The target is a STAS domain-containing protein from Sphingomonadales.

Target sequence: MADRLLVAPSTLTVRTVFTFANQILADIADSPSLELDLTECEELDLAALQVISAARSHAFDVGKTLTLSQPAQGALRSVLDRAGFTSDLSPADVDFWFHGEYPQ

Starting antibody Fv, numbered sequentially along each chain: VH: QVQLVQSGPEVKKPGTSMKISCKASGFTSTNIDIQWVRQARGQRLEWIGWIDIGDGETNYAQKFQERVTITRDMSTSTAYMELSSLRSEDTAVYYCAAMELTYSGRAYWGQGTLVTVSS VL: DIQMTQSPSSLSASVGDRVTITCRASQSPIPILNWYQQKPGRAPKLLIYAASFLQSGVPSRFSGSGSGTDFTLTISSLQPEDFATYYCQQLYNNIYTFGQGTKLEIK

Modelled complex:
């Protein structure tokens, strides 16, 4: 079983996010596990958060694993904070977004 | 402060074309989409297409692909929507709406333009 | 084009009631889903962006939830100004699609 890595572009906004979404769907279909690398993404918005969250739910529904290559940092952390995601995290959310440890 | 102002109402004959303008003001960025949406009397909202003000890229609903052209003029911050081969079922209020491509996805709407197609 | 199933198509309710409107995307498991309010003779107003993000100036009695293909708009305690038509709007592959609307009327 081979892990699949998908690297996000530098910009994930409402205009660009669907190319990434289609890649996620294709890779989930072809692999038991998919890892998303968002570390080089310098700009993302609420559309990107919804796409990633929906992809997480979809992977779960089809029995596949979706993870982040690194805990949320940089632009991703910034948009999570601005969207209010980090004020009331469940343990599952801390695992997904922050690899089990939310930095203070 | 952010405003979208559309051109005035039009009465057109079948088989002709119409072109509506939408002038944007108060925006601090060119990173916005101008969407075009119409609504016939008593009907649901119907999306026509959008244009990126910054680079002029467009996307159209399949229903309108053959008849619609959306353009922009960056110097006047104005988008245009042209619909050709008009039919009576094209009678509707046409709206432009701006969607900022920022993290919040804010939307602003023009006042609407009534286009009546009758012989 | 993508089909949106919005339920119910009309609804009668009283001031103070809790109302839930649902929207189902028919073709994609990962769309962006927005909610709009429209009063007669007026342009639509964006209430909720990206499933759950309440727009500035929208009262907190409005909330959105859901992911994947199933989404809800909830009004926790109806006010007289909330009687309107509500539309969901899906965005996927840079194509927007509106639901057929839910007309919310005073009982």
């Amino acid at each position: 079983m081979a892990d699949r890595l998908l690297v996000a572009p530098s910009t994930l906004t409402v205009r660009t996010v669907f190319t990434f979404a289609n890649q996620i769907l294709a890779d989930i279909a072809d692999s038991p596990s998919l890892e998303l690398d968002l570390t080089e993404c310098e700009e993302l918005d609420l559309a990107a958060l919804q796409v990633i969250s929906a992809a997480r739910s979809h992977a779960f529904d089809v029995g596949k694993t979706l993870t982040l290559s690194q805990p949320a940092q940089g632009a991703l952390r910034s948009v999570l904070d601005r969207a209010g995601f980090t004020s009331d995290l469940s343990p599952a959310d801390v695992d997904f977004w922050f690899h089990g440890e939310y930095p203070q | 402060q952010v405003q979208l102002v559309q051109s005035g109402p039009e009465v057109k004959k079948p088989g002709t074309s119409m072109k509506i303008s939408c002038k944007a003001s108060g925006f601090t960025s060119t990173n916005i989409d101008i969407q075009w949406v119409r609504q016939a009397r008593g009907q649901r909202l119907e999306w026509i297409g959008w244009i990126d003000i910054g680079d002029g890229e467009t996307n159209y609903a399949q229903k309108f692909q053959e008849r619609v052209t959306i353009t922009r003029d960056m110097s006047t911050s104005t988008a245009y929507m042209e619909l050709s081969s008009l039919r009576s079922e094209d009678t509707a209020v046409y709206y432009c709406a701006a969607m900022e491509l920022t993290y919040s996805g804010r939307a602003y709407w023009g006042q609407g333009t009534l286009v009546t197609v009758s012989s | 084009d993508i089909q949106m199933t919005q339920s119910p198509s009309s609804l009668s309710a009283s001031v103070g009631d809790r109302v839930t409107i649902t929207c189902r995307a028919s073709q994609s498991p990962i769309p962006i889903l927005n909610w709009y309010q429209q009063k007669p003779g007026r342009a639509p107003k964006l209430l909720i962006y990206a499933a759950s993000f309440l727009q500035s100036g929208v009262p907190s009695r409005f909330s959105g939830s859901g992911s994947g293909t199933d989404f809800t708009l909830t009004i926790s305690s109806l006010q007289p100004e909330d009687f309107a038509t509500y539309y969901c709007q899906q965005l996927y592959n840079n194509i927007y699609t509106f639901g057929q609307g839910t007309k919310l009327e005073i009982k």

All structures here are modelled, and every outcome is a prediction scored from the modelled interface, not a measurement.

## Round 1: VH Y103T and VL Y49V

Together, VH Y103T in CDR-H3 and VL Y49V in the framework score level with the starting design, which remains the parent sequence. VH Y103 lies against target V79 and R82, whereas the threonine meets L46, R82 and A83. VL 49 touches target L46 as either tyrosine or valine, so the smaller pair seems to rearrange the packing without improving it.

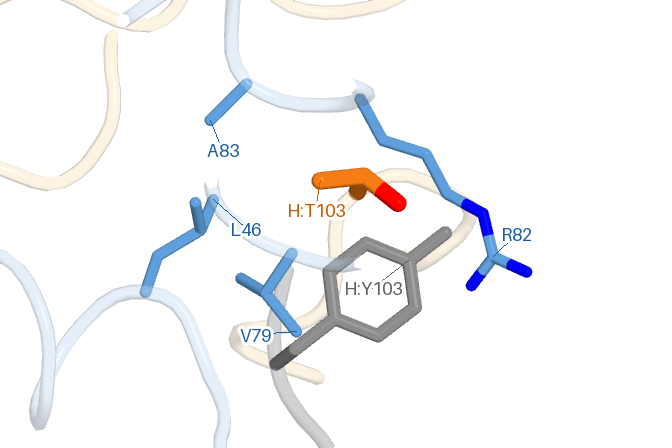
VH Y103T with the old binder laid onto the new pose, showing the old side chain in gray, the new in orange, and target L46, V79, R82 and A83 in blue. These views use one predicted model apiece and draw its polar contacts as dashes; the discussion ignores those that don't recur across predictions.

## Round 2: VL F53W

VL F53W in CDR-L2 makes no appreciable difference in silico and is set aside. The larger ring keeps target F85 but exchanges L46 and A83 for L49 and Q50, apparently an even trade.

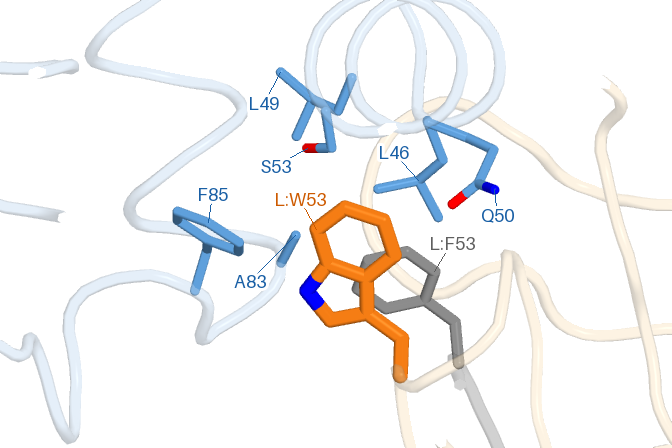
VL F53W beside target L46, L49, Q50, A83 and F85.

## Round 3: VL Y96N

VL Y96N in CDR-L3 ties with the parent sequence, which stands. The tyrosine only grazes target V14 and the asparagine has no consistent partner, so there is probably little to lose. Elsewhere, VH L101 picks up target D45.

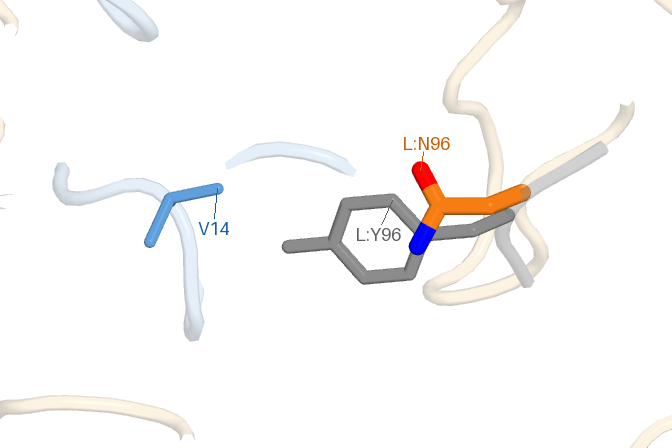
VL Y96N near target V14.

## Round 4: VL I32S

VL I32S in CDR-L1 is a large predicted loss and is dropped. The isoleucine sits among target F18, A47 and Q50, all helical residues. A small polar serine probably cannot fill that largely nonpolar space, though the variant has no reliable pose to confirm this.

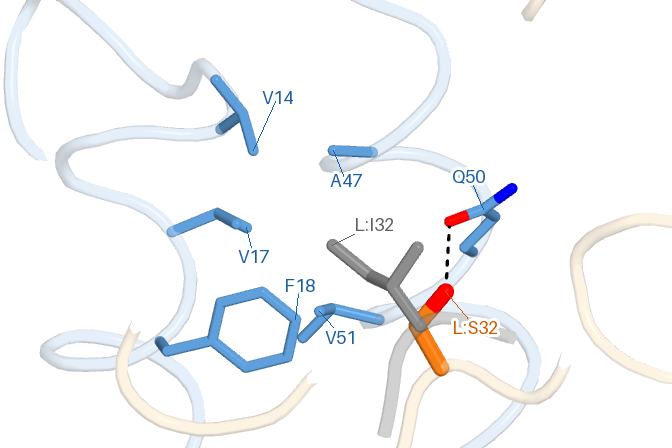
VL I32S among target F18, A47, Q50 and V51.

## Round 5: VL I32D

At the same position, VL I32D is far inferior by the score, so isoleucine stays. The variant's placement is again uncertain. Burying a carboxylate against target F18 and A47 would presumably strip away its water with no opposite charge in compensation.

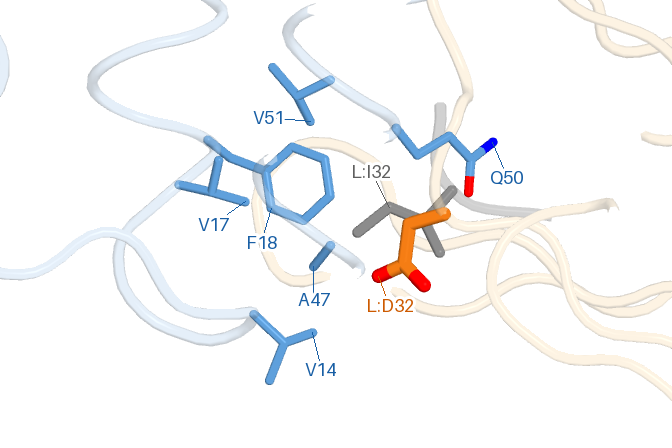
VL I32D laid onto the earlier design's pose, with target F18, A47, Q50 and V51.

## Round 6: VL I95L

With VL I95L in CDR-L3, the prediction is essentially unchanged, and the parent sequence is retained. Neither isomer makes a lasting contact with the target, which likely explains the indifference.

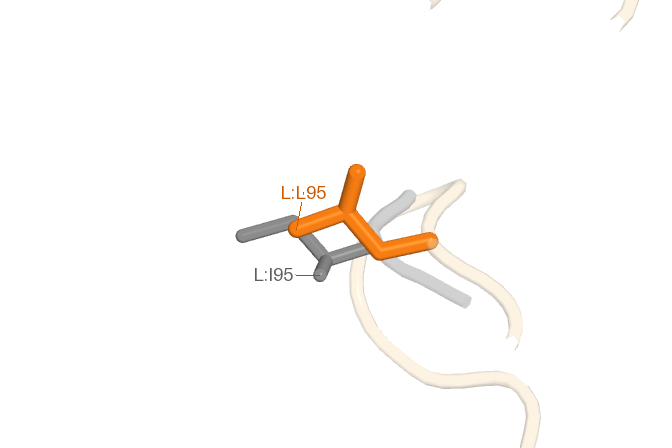
VL I95L, with no target residue close enough to draw.

## Round 7: VL Y92K

VL Y92K in CDR-L3 underperforms severely in silico and is discarded. The tyrosine rests on target F18 and hydrogen-bonds to N22, while the lysine variant cannot be placed with confidence. A flexible, charged chain is probably a poor substitute for a ring against that phenylalanine.

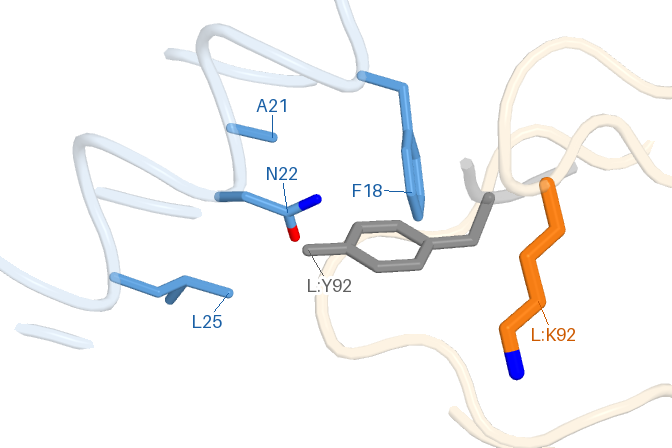
VL Y92K beside target F18, A21, N22 and L25.

## Round 8: VH Y103F

VH Y103F in CDR-H3 outperforms the parent sequence in silico and is carried forward. The phenylalanine keeps target V79 and R82, adds L46 and A83, and forms a main-chain hydrogen bond with the L46 backbone. Shedding the hydroxyl plausibly lets the ring settle into this mostly hydrophobic patch. Threonine, tried alongside another mutation in round 1, also reaches target L46 and A83 but gives up V79; phenylalanine spans them all.

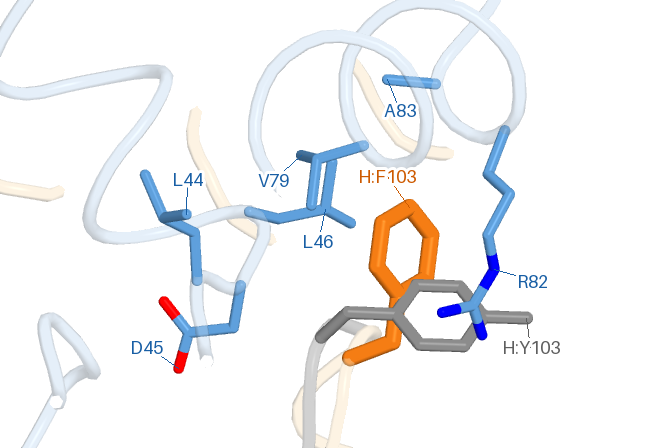
VH Y103F with target L46, V79, R82 and A83.

## Round 9: VL N94D

VL N94D in CDR-L3 is neutral by the score and is not adopted in this round. Both side chains merely brush target V14, R15 and F18, and the new negative charge forms no salt bridge with the arginine.

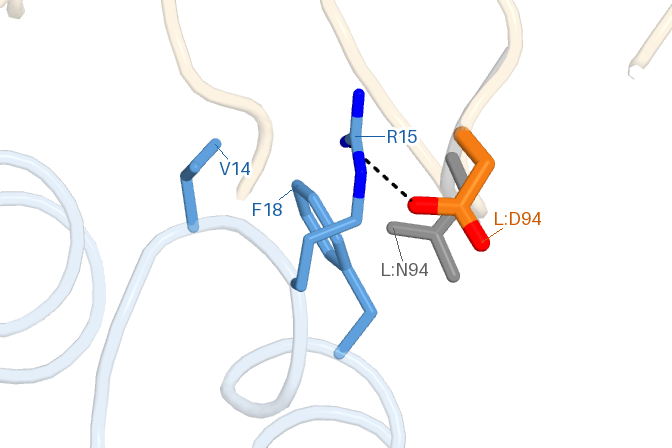
VL N94D near target V14, R15 and F18.

## Round 10: VL I30A

VL I30A in CDR-L1 brings a large predicted loss, leaving the parent sequence in place. Isoleucine fits against a helical surface made of target A21, L25, A54 and A55, whereas alanine only skims Q50 and A54. The target's small alanines probably leave a hollow that takes a larger hydrophobic side chain to fill.

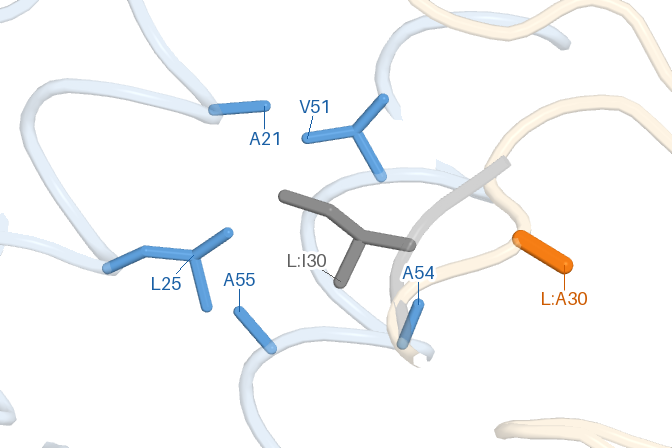
VL I30A facing target A21, L25, V51, A54 and A55.

## Round 11: VL I32F

VL I32F in CDR-L1 underperforms by a wide margin in silico and is rejected. No dependable pose emerges, but the rigid ring may be too bulky for the space between target F18, A47 and Q50. Taken with serine and aspartate, this suggests that the site selects for shape as well as hydrophobicity.

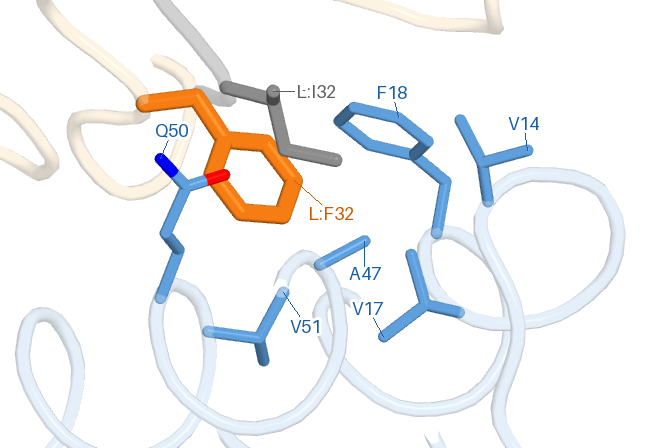
VL I32F among target F18, A47, Q50 and V51.

## Round 12: VH D52E

VH D52E in CDR-H2 is inferior by the score, and aspartate is kept. The aspartate both touches target R15 and forms a salt bridge with it; glutamate keeps the touch but loses the bridge. Since the charge is the same, the extra methylene likely carries the carboxylate out of position.

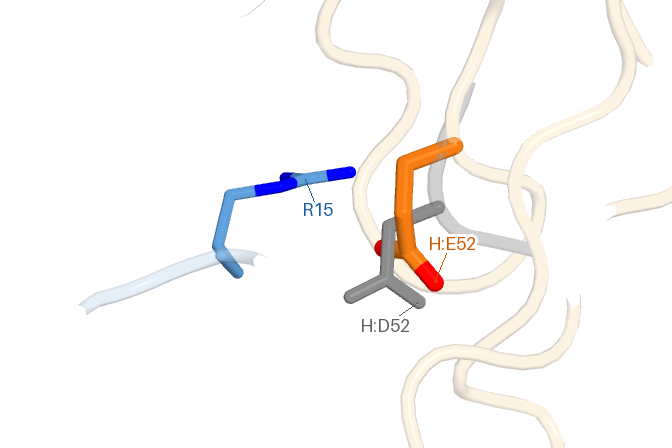
VH D52E beside target R15.

## Round 13: VH E57R and VL P29E

Combining VH E57R in CDR-H2 with VL P29E in CDR-L1 gives a predicted loss, and neither is kept. VH E57, salt-bridged to target R15 at the start, is only marginally in contact in the current parent sequence, but arginine there brings like charges together. VL P29 lies against target L25 and H58, and glutamate retains only L25. Repulsion, lost packing or both could be responsible.

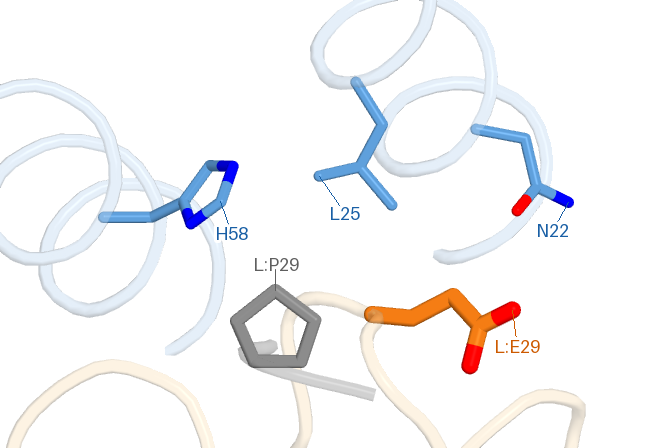
VL P29E with target N22, L25 and H58.

## Round 14: VL P31I and VL N94D

VL P31I in CDR-L1 paired with VL N94D in CDR-L3 is superior by the score, and both enter the parent sequence. Because N94D alone is neutral in round 9, the gain probably comes from P31I, by itself or in combination.

The contacts do not readily explain it. VL 31 keeps its backbone hydrogen bond to target Q50, and VL D94 stays at the fringe of target V14 and R15. Elsewhere, VH L101 gains target R15 and VL F53 gains target F85, while VL L91 leaves target F18 and VL Y92 loses its hydrogen bond to target N22.

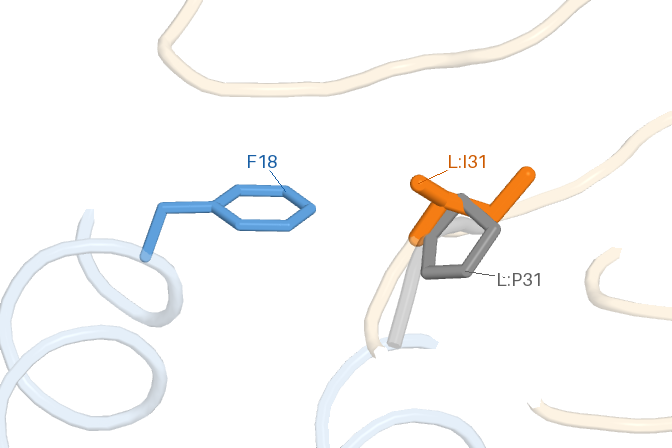
VL P31I with target F18.

## Round 15: VL D94W

VL D94W in CDR-L3 yields a predicted gain and is adopted. Where aspartate hardly reaches the target, tryptophan lies across target R15, T16, F18 and T19 and hydrogen-bonds to the backbone of V14 and R15. VL L91 also regains target F18, although VL F53 lets go of target F85. The large indole appears to close a gap that asparagine and aspartate are too short to bridge.

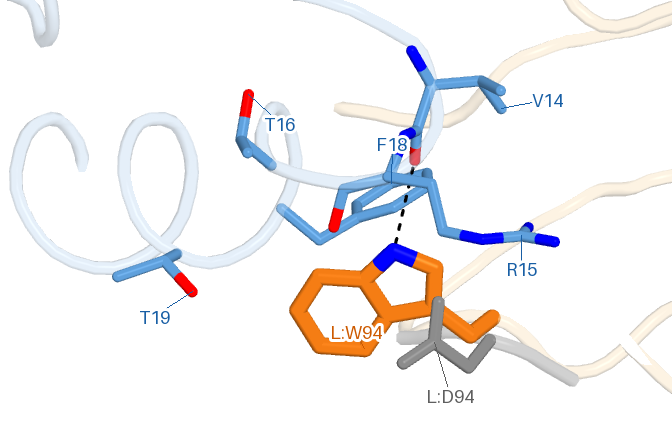
VL D94W against target V14, R15, T16, F18 and T19.

## The resulting design

The best design carries VH Y103F, VL P31I and VL N94W. It far outperforms the start in silico, and its interface is confidently modelled.

Final sequence: VH: QVQLVQSGPEVKKPGTSMKISCKASGFTSTNIDIQWVRQARGQRLEWIGWIDIGDGETNYAQKFQERVTITRDMSTSTAYMELSSLRSEDTAVYYCAAMELTFSGRAYWGQGTLVTVSS VL: DIQMTQSPSSLSASVGDRVTITCRASQSPIIILNWYQQKPGRAPKLLIYAASFLQSGVPSRFSGSGSGTDFTLTISSLQPEDFATYYCQQLYNWIYTFGQGTKLEIK

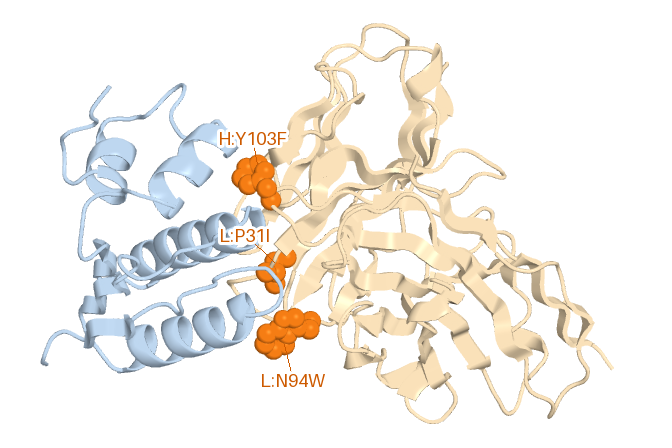
The whole final complex, with the target in pale blue, the binder in pale orange and the side chains that differ from the start as orange spheres.

The predictions favor well-fitted hydrophobic side chains on this target's helices. In CDR-L1, that means isoleucine at VL 30 against target L25, A54 and A55, and at VL 32 against target F18, A47 and Q50. Isoleucine is also preferred to proline at VL 31, where the loop's backbone hydrogen-bonds to target Q50.

Aromatic rings are favored around this core: phenylalanine at VH 103 for the target's L46, V79 and A83 patch, tyrosine at VL 92 for target F18, and tryptophan at VL 94 for the target stretch from V14 to T19. Target R15 is best met by short acidic side chains, with VH D52 and VH D33 forming salt bridges in the final model.

The predictions argue against shrinking VL 30, putting a small polar, acidic or bulky aromatic residue at VL 32, replacing the VL 92 ring with lysine, or lengthening VH D52. Arginine at VH 57 and glutamate at VL 29 are disfavored as a pair. VL 53, 95 and 96 tolerate the mutations tried, with no predicted benefit.